The target is an SH3 domain-containing protein from Pseudonocardia: MSADPQAAPPTAPATAPPRTVPVAAGTNLRRGVSVLGPNNIIGAPLPAGSYTALGQCAGGSVTEGNAVNFWWVKISSTHGDGWVSAVRVLEGGNNQPIAGVAELPTVQA

The starting design is a 92-residue helical minibinder: SAAATIRYVRHLVRANQIEIRALRMLIVVLGPNAGIAREVLREMRQLRRVLRRLLRRLERMPAREIRRNERRFARQIQRLEERHARLEARLQ

Backbone model:
Amino acid sequence: MSADPQAAPPTAPATAPPRTVPVAAGTNLRRGVSVLGPNNIIGAPLPAGSYTALGQCAGGSVTEGNAVNFWWVKISSTHGDGWVSAVRVLEGGNNQPIAGVAELPTVQA
Amino acid sequence: SAAATIRYVRHLVRANQIEIRALRMLIVVLGPNAGIAREVLREMRQLRRVLRRLLRRLERMPAREIRRNERRFARQIQRLEERHARLEARLQ
Repeated sequence: MSADPQAAPPTAPATAPPRTVPVAAGTNLRRGVSVLGPNNIIGAPLPAGSYTALGQCAGGSVTEGNAVNFWWVKISSTHGDGWVSAVRVLEGGNNQPIAGVAELPTVQA
Repeated sequence: SAAATIRYVRHLVRANQIEIRALRMLIVVLGPNAGIAREVLREMRQLRRVLRRLLRRLERMPAREIRRNERRFARQIQRLEERHARLEARLQ
């Protein structure tokens, strides 16, 4: 369970150079920070790889097996910029932000 | 820390609010087939009230008192997270 707020990894200041994040194969790139939005998928599912992380914010919670996360990461891809759930990022912990990625203002789903 | 606890709960409130907005849009799209989504929306709004009440309580509480009760707040937060997850599962 990742409900230990004292252990949350530090995000980055907005002015820091973006880091990349490892994203699982088959991840849908989305226009918003929820899986529930109509017509919100951009392009074909992403191949596994490292993607430039432009920022992150809280959004709709996603559960996949034992992984659960309400954080969403904005990434740059060949389909353009879009959002993926942090459950699809191959690092970090449940309901924790991704270390070293800047926190952005909350966006609408 | 006390600030970290408050920040975490604030993020939970934001996450819940995003889901409520998405559910409202989903309900419009589903029309007559939106029964389950409407039930989940009602419960998500109840959860939002609980989360907002917890956040307000924490924001008014002295930091020392938050630290003194940290394990109890962690358990409460965990139960609220589990409640949120169960609601999400009903939509799948």

The site is mostly target loops, met by the binder's first helix. Binder Tyr8, His11, Leu12 and Ala15 gather around target Phe70, binder Ile18 and Glu19 lie along target Gly59 to Ser61, and binder Ala22 and Leu23 cover target Leu36. All structures and binding effects here are computed predictions rather than measurements. Each design is built on the best so far, which I'll call the template.

With isoleucine 18 to tyrosine and glutamate 88 to histidine, the binder is predicted to grip less tightly. Ile18 fits against target Val33, Gly59 and Thr106, while Glu88, on helix 3, only grazes target Ser61. The variant has no reliable pose. Tyrosine may be too bulky here, but the two effects can't be separated.

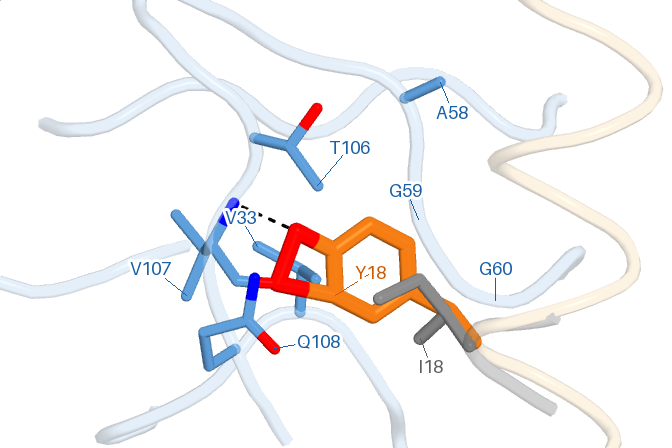
Isoleucine 18 to tyrosine near target Val33, Gly59 and Thr106, with the old side chain gray, the new one orange and target residues blue. Throughout, dashed lines are the polar contacts of just the one model drawn; only those that persist from model to model count as bonds in the text.

If serine 1 were changed to glutamine, binding would probably be about the same. Neither residue makes a lasting contact from this loop at the binder's tip, so serine stays.

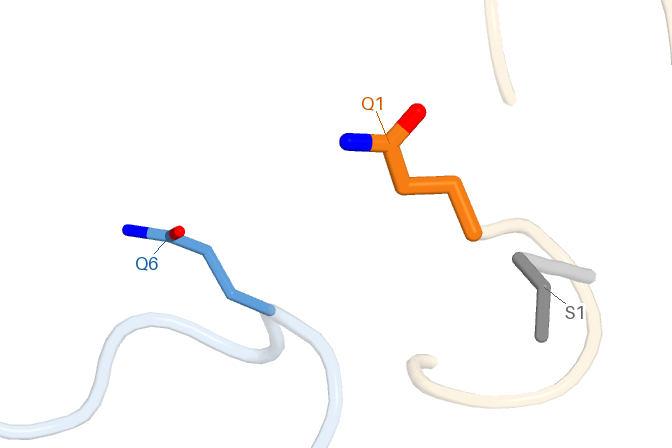
Serine 1 to glutamine, shown with target Gln6.

Leucine 23 to tyrosine renders the binder far less potent in the prediction. Leu23, on helix 1, rests against target Leu36, and with tyrosine no convincing complex emerges. Presumably this aliphatic contact can't accommodate a larger ring with a polar tip.

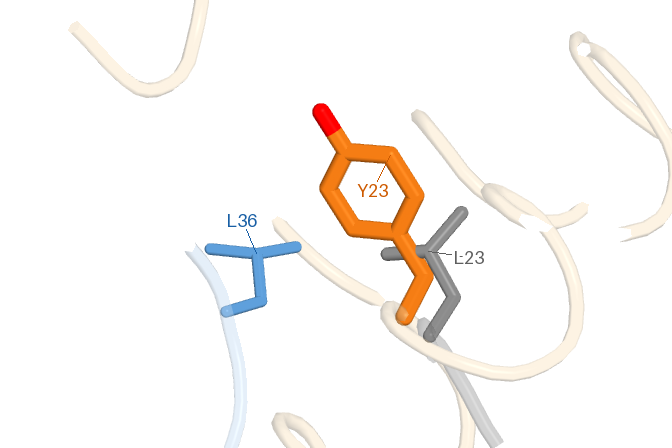
Leucine 23 to tyrosine beside target Leu36.

For tyrosine 8 to isoleucine, the predicted result is a step back from the template. Tyr8 lies against target Ala3, Phe70 and Asn95, whereas the variant can't be placed with confidence. A short, branched side chain probably cannot span that patch as the ring does.

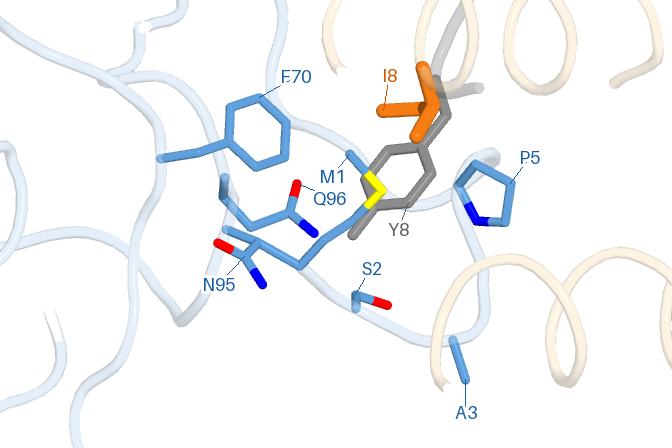
Tyrosine 8 to isoleucine among target Ala3, Phe70 and Asn95.

The design with threonine 5 to isoleucine and glutamine 78 to phenylalanine looks like a worse binder in the model. Neither original residue, on helices 1 and 3 respectively, holds the target steadily, and the variant's pose is uncertain. Contacts don't explain this loss.

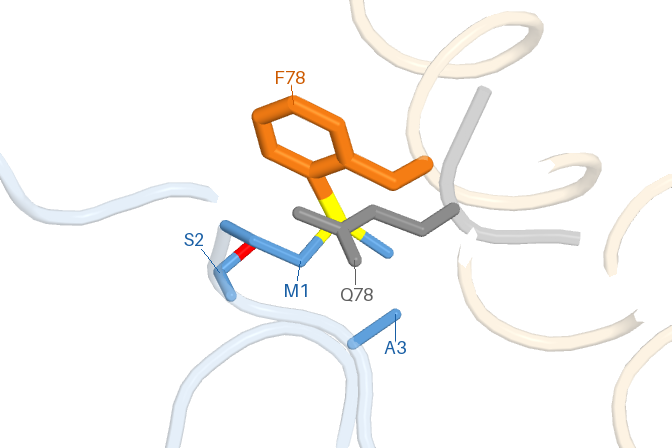
Glutamine 78 to phenylalanine near target Met1, Ser2 and Ala3.

The glutamate 19 to lysine form is expected to grip far less tightly. Glu19 sits against target Gly60 and hydrogen-bonds to the backbone of target Ser61. Lysine gives no dependable pose. A carboxylate can accept a bond from a backbone amide and lysine's ammonium group cannot, which may account for the drop.

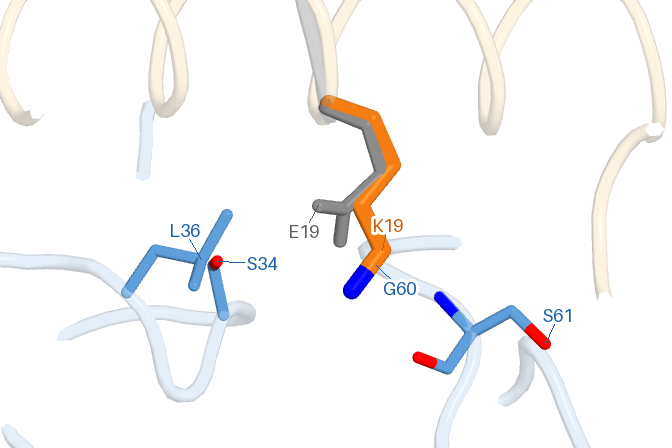
Glutamate 19 to lysine, laid onto the earlier design's pose, with target Ser34, Leu36, Gly60 and Ser61.

Were glutamine 78 changed to aspartate, binding would probably be unaffected. Neither side chain engages the target consistently in this template, so the added charge seems to have little to act on.

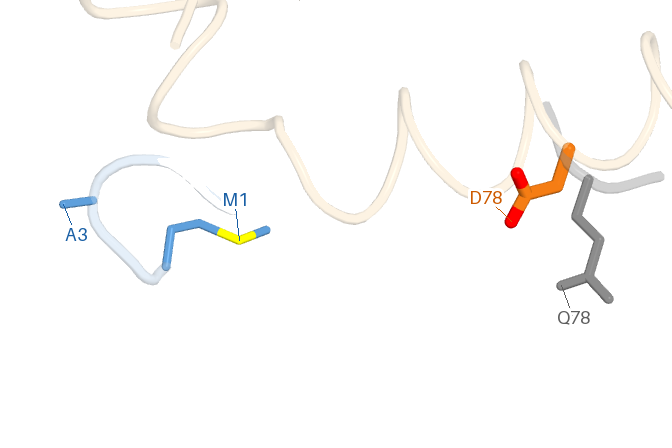
Glutamine 78 to aspartate near target Met1 and Ala3.

Glutamate 70 to arginine leaves predicted potency about where it is. Glu70, on helix 3, has no stable partner, while arginine reaches target Gln6. That touch apparently adds little, and the starting design remains the template.

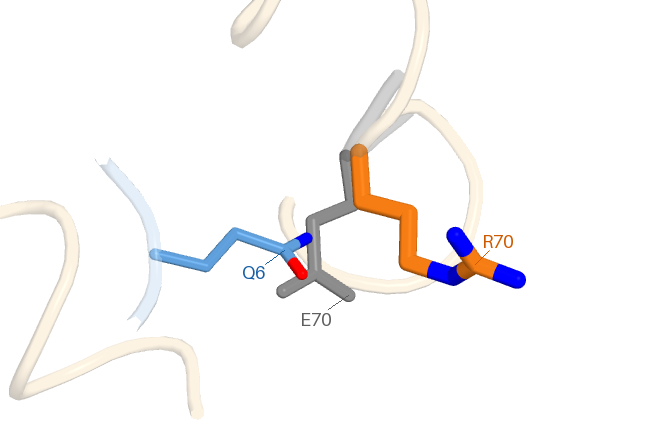
Glutamate 70 to arginine beside target Gln6.

For glutamate 81 to isoleucine, the prediction is an improvement on the template. Glu81, on helix 3, only brushes target Asn95, but isoleucine settles against target Ala3 and Phe70. Removing a charge beside that nonpolar patch plausibly helps. Elsewhere, binder Ser1 and Thr5 gain hydrogen bonds to target Gln6, and binder Arg7 gains a salt bridge to target Glu103. Binder His11 and Ala15 lose their packing against target Phe70, and binder Ile18 leaves target Gly59. This becomes the template.

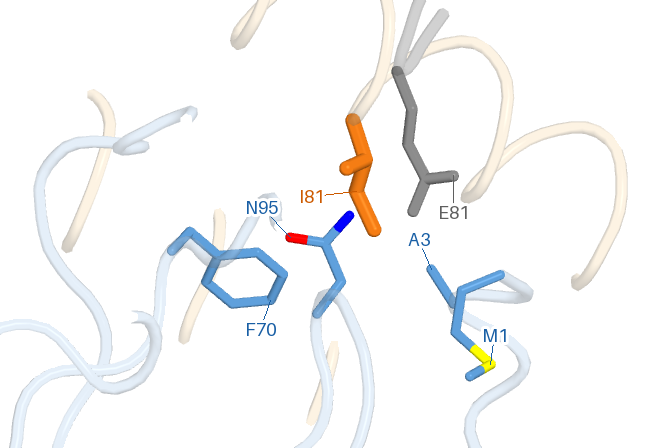
Glutamate 81 to isoleucine among target Ala3, Phe70 and Asn95.

The arginine 7 to valine variant is modelled as a far worse binder. Valine is too short and uncharged to replace the salt bridge from helix 1 to target Glu103, and no trustworthy pose results. Losing that pairing is a likely cause, though valine also suits helices less well.

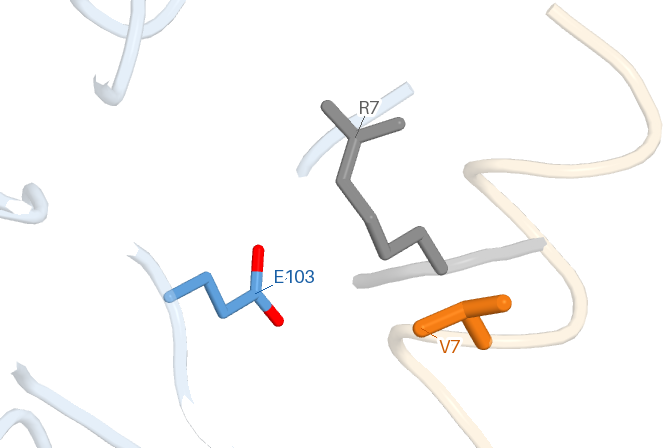
Arginine 7 to valine, shown with target Glu103.

The glutamine 92 to glutamate form is predicted to hold the target less tightly. Gln92, the binder's last residue, leans on target Val35 and hydrogen-bonds to the backbone of target Ser61. Glutamate keeps neither contact despite its similar shape, which suggests that the charge is unwelcome.

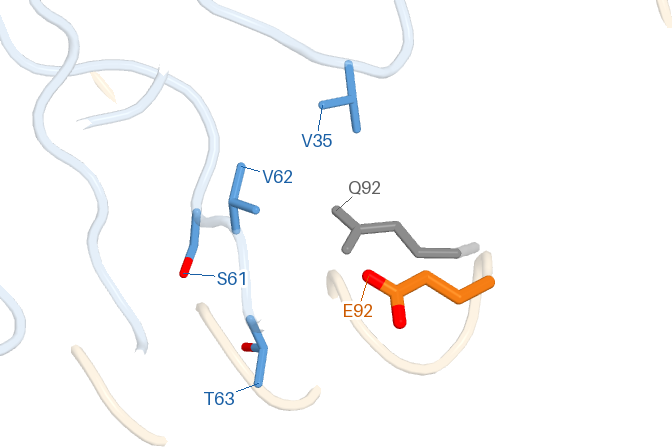
Glutamine 92 to glutamate near target Val35 and Ser61.

If isoleucine 18 were changed to valine, binding would probably be greatly improved. In this template Ile18 touches only target Val33, while the smaller valine meets target Val33, Gly59 and Ala109. Binder Met25 also reaches target Pro38, though binder Glu19 loses a hydrogen bond to the backbone of target Gly60. My reading is that trimming the side chain lets this particular template seat better. Val18 is carried forward.

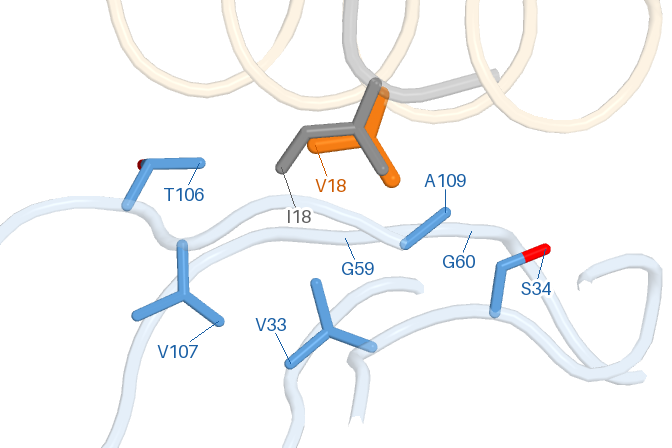
Isoleucine 18 to valine among target Val33, Gly59 and Ala109.

Leucine 91 to arginine renders the modelled binder far less potent. Leu91, late in helix 3, presses on target Leu36, whereas arginine merely skims target Leu36 and Ser61. Binder Arg21, Met25 and Gln78 also lose their respective contacts with target Gln108, Pro38 and Ser2, although binder Glu19 gains a bond to the backbone of target Ser61. A charged group is probably poor cover for the target's leucine.

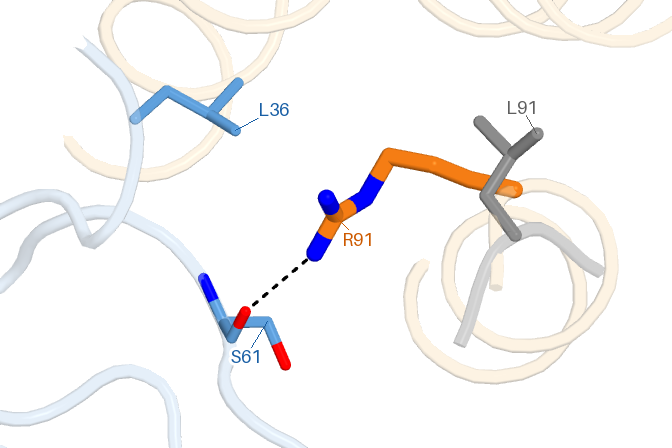
Leucine 91 to arginine, with the old binder laid onto the new pose, beside target Leu36 and Ser61.

For arginine 14 to glutamine with glutamate 88 to alanine, the computed result is a large improvement. Arg14 rests on target Thr106, and glutamine keeps that contact while adding a hydrogen bond to it. Glu88 lies against target Ser61, whereas alanine only grazes that residue and target Leu36. Binder Ala15 regains target Phe70, and binder Glu19 picks up target Leu36 and the Ser61 backbone, while binder Gln78 loses its bond to target Ser2. Removing Glu88 may make room for Glu19's carboxylate, but neither change is tested alone. Both enter the template.

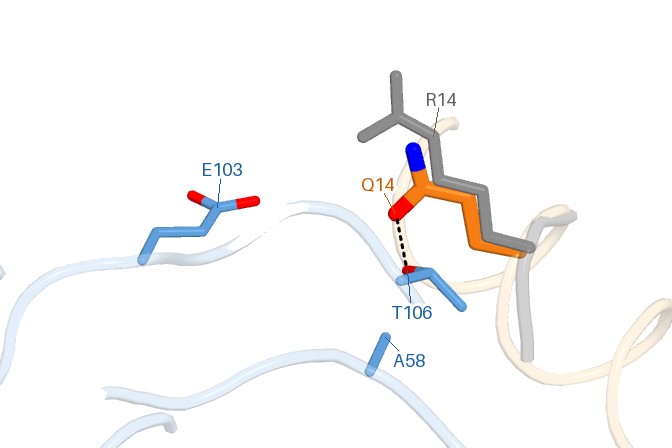
Arginine 14 to glutamine near target Ala58, Glu103 and Thr106.

The design with alanine 74 to phenylalanine and isoleucine 81 to threonine looks neither better nor worse in the model. Position 74, on helix 3, trades target Met1 for target Ala3 and Asp4. Threonine keeps isoleucine's contacts with target Ala3 and Asn95, but binder Tyr8 loses its bond to that asparagine's backbone. The effects could be small or could cancel, and neither change is kept.

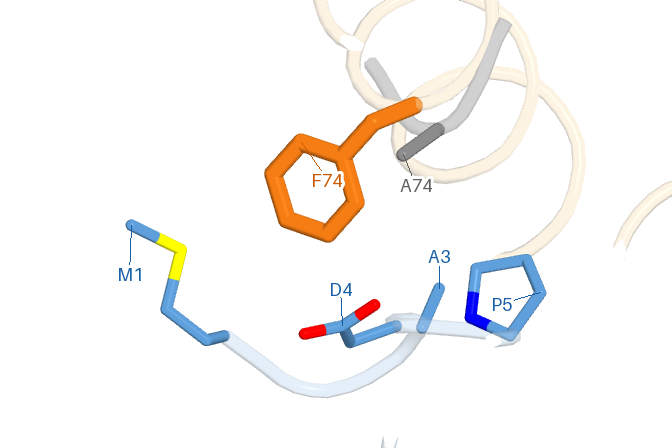
Alanine 74 to phenylalanine near target Met1, Ala3 and Asp4.

With glutamate 19 to asparagine and glutamine 78 to aspartate, the predicted grip is far weaker. Asparagine retains Glu19's hydrogen bond to target Ser34 but loses target Leu36, Gly60 and the Ser61 backbone. Aspartate retains Gln78's bond to the backbone of target Ala3, while its packing shifts from target Met1 and Ala3 to Ser2. I suspect the shortening at 19, but aspartate's earlier neutral result comes from a template where position 78 is not engaged, so both may contribute.

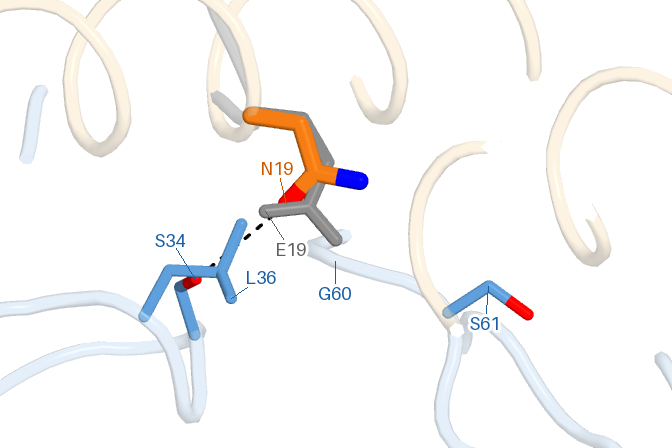
Glutamate 19 to asparagine among target Ser34, Leu36, Gly60 and Ser61.

If valine 18 were returned to isoleucine, binding would probably be much the same. Isoleucine now keeps target Val33, Gly59 and Ala109 and adds target Thr106 and Gln108. Valine's earlier advantage therefore seems to depend on the surrounding residues, and touching more of the target need not help. Val18 stays.

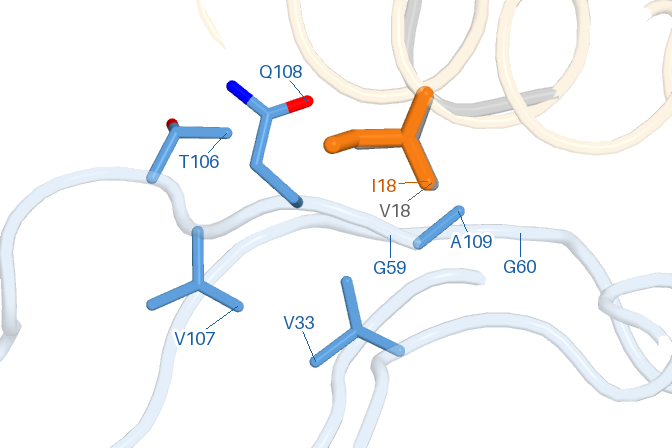
Valine 18 to isoleucine among target Val33, Gly59, Thr106, Gln108 and Ala109.

Alanine 88 to serine with glutamine 92 to methionine leaves the binder neither more nor less potent in the prediction. Serine, like alanine, hardly reaches target Leu36 and Ser61. Methionine keeps target Val35 and exchanges glutamine's bond to the target Ser61 backbone for contact with target Val62, possibly an even trade. The template stands.

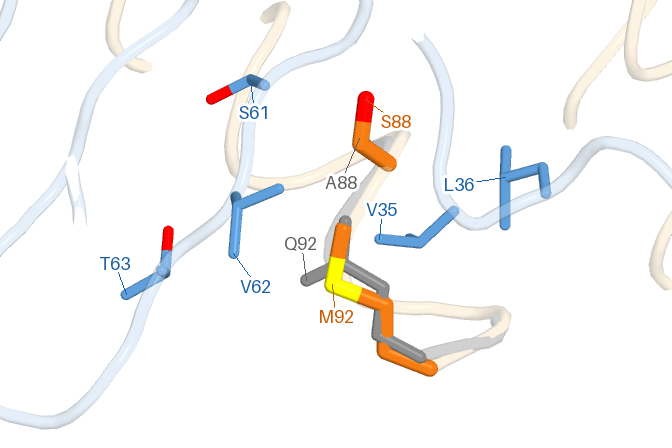
Glutamine 92 to methionine and alanine 88 to serine, with target Val35, Leu36, Ser61 and Val62.

The best design overall combines arginine 14 to glutamine, isoleucine 18 to valine, glutamate 81 to isoleucine and glutamate 88 to alanine. Its interface is confidently modelled, and it is predicted to bind far better than the start.

Its sequence is: SAAATIRYVRHLVQANQVEIRALRMLIVVLGPNAGIAREVLREMRQLRRVLRRLLRRLERMPAREIRRNERRFARQIQRLIERHARLAARLQ

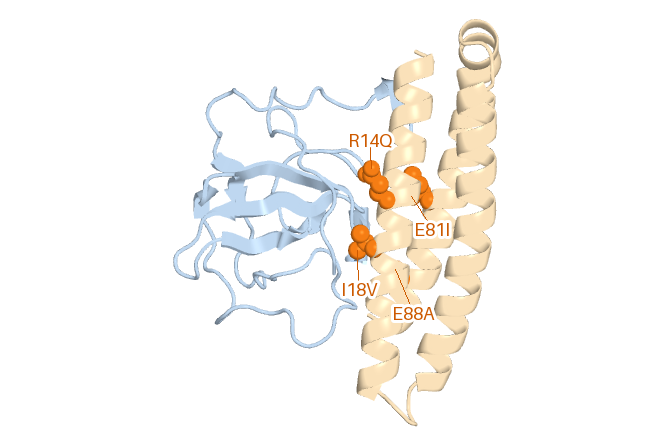
The whole final complex, with the target pale blue, the binder pale orange and side chains that differ from the start as orange spheres.

Against this target, the predictions favor an interface carried by helix 1 and supported by helix 3. On helix 1, they favor an aromatic Tyr8 against target Phe70, a compact aliphatic residue at 18 against target Val33, and Glu19 reaching the backbone of target Ser61. Binder Leu23 and Leu91 supply nonpolar cover for target Leu36. Binder Arg7 is worth retaining, although its salt bridge is not among the final contacts. They also prefer an uncharged residue such as isoleucine at binder position 81, glutamine at 14 paired with a small residue at 88, and a neutral side chain at 92.

The changes they disfavor are lysine at 19, tyrosine at 23, isoleucine at 8, valine at 7, arginine at 91 and glutamate at 92. A large ring at 18 and a shorter side chain at 19 are also suspect, though that evidence comes only from paired changes.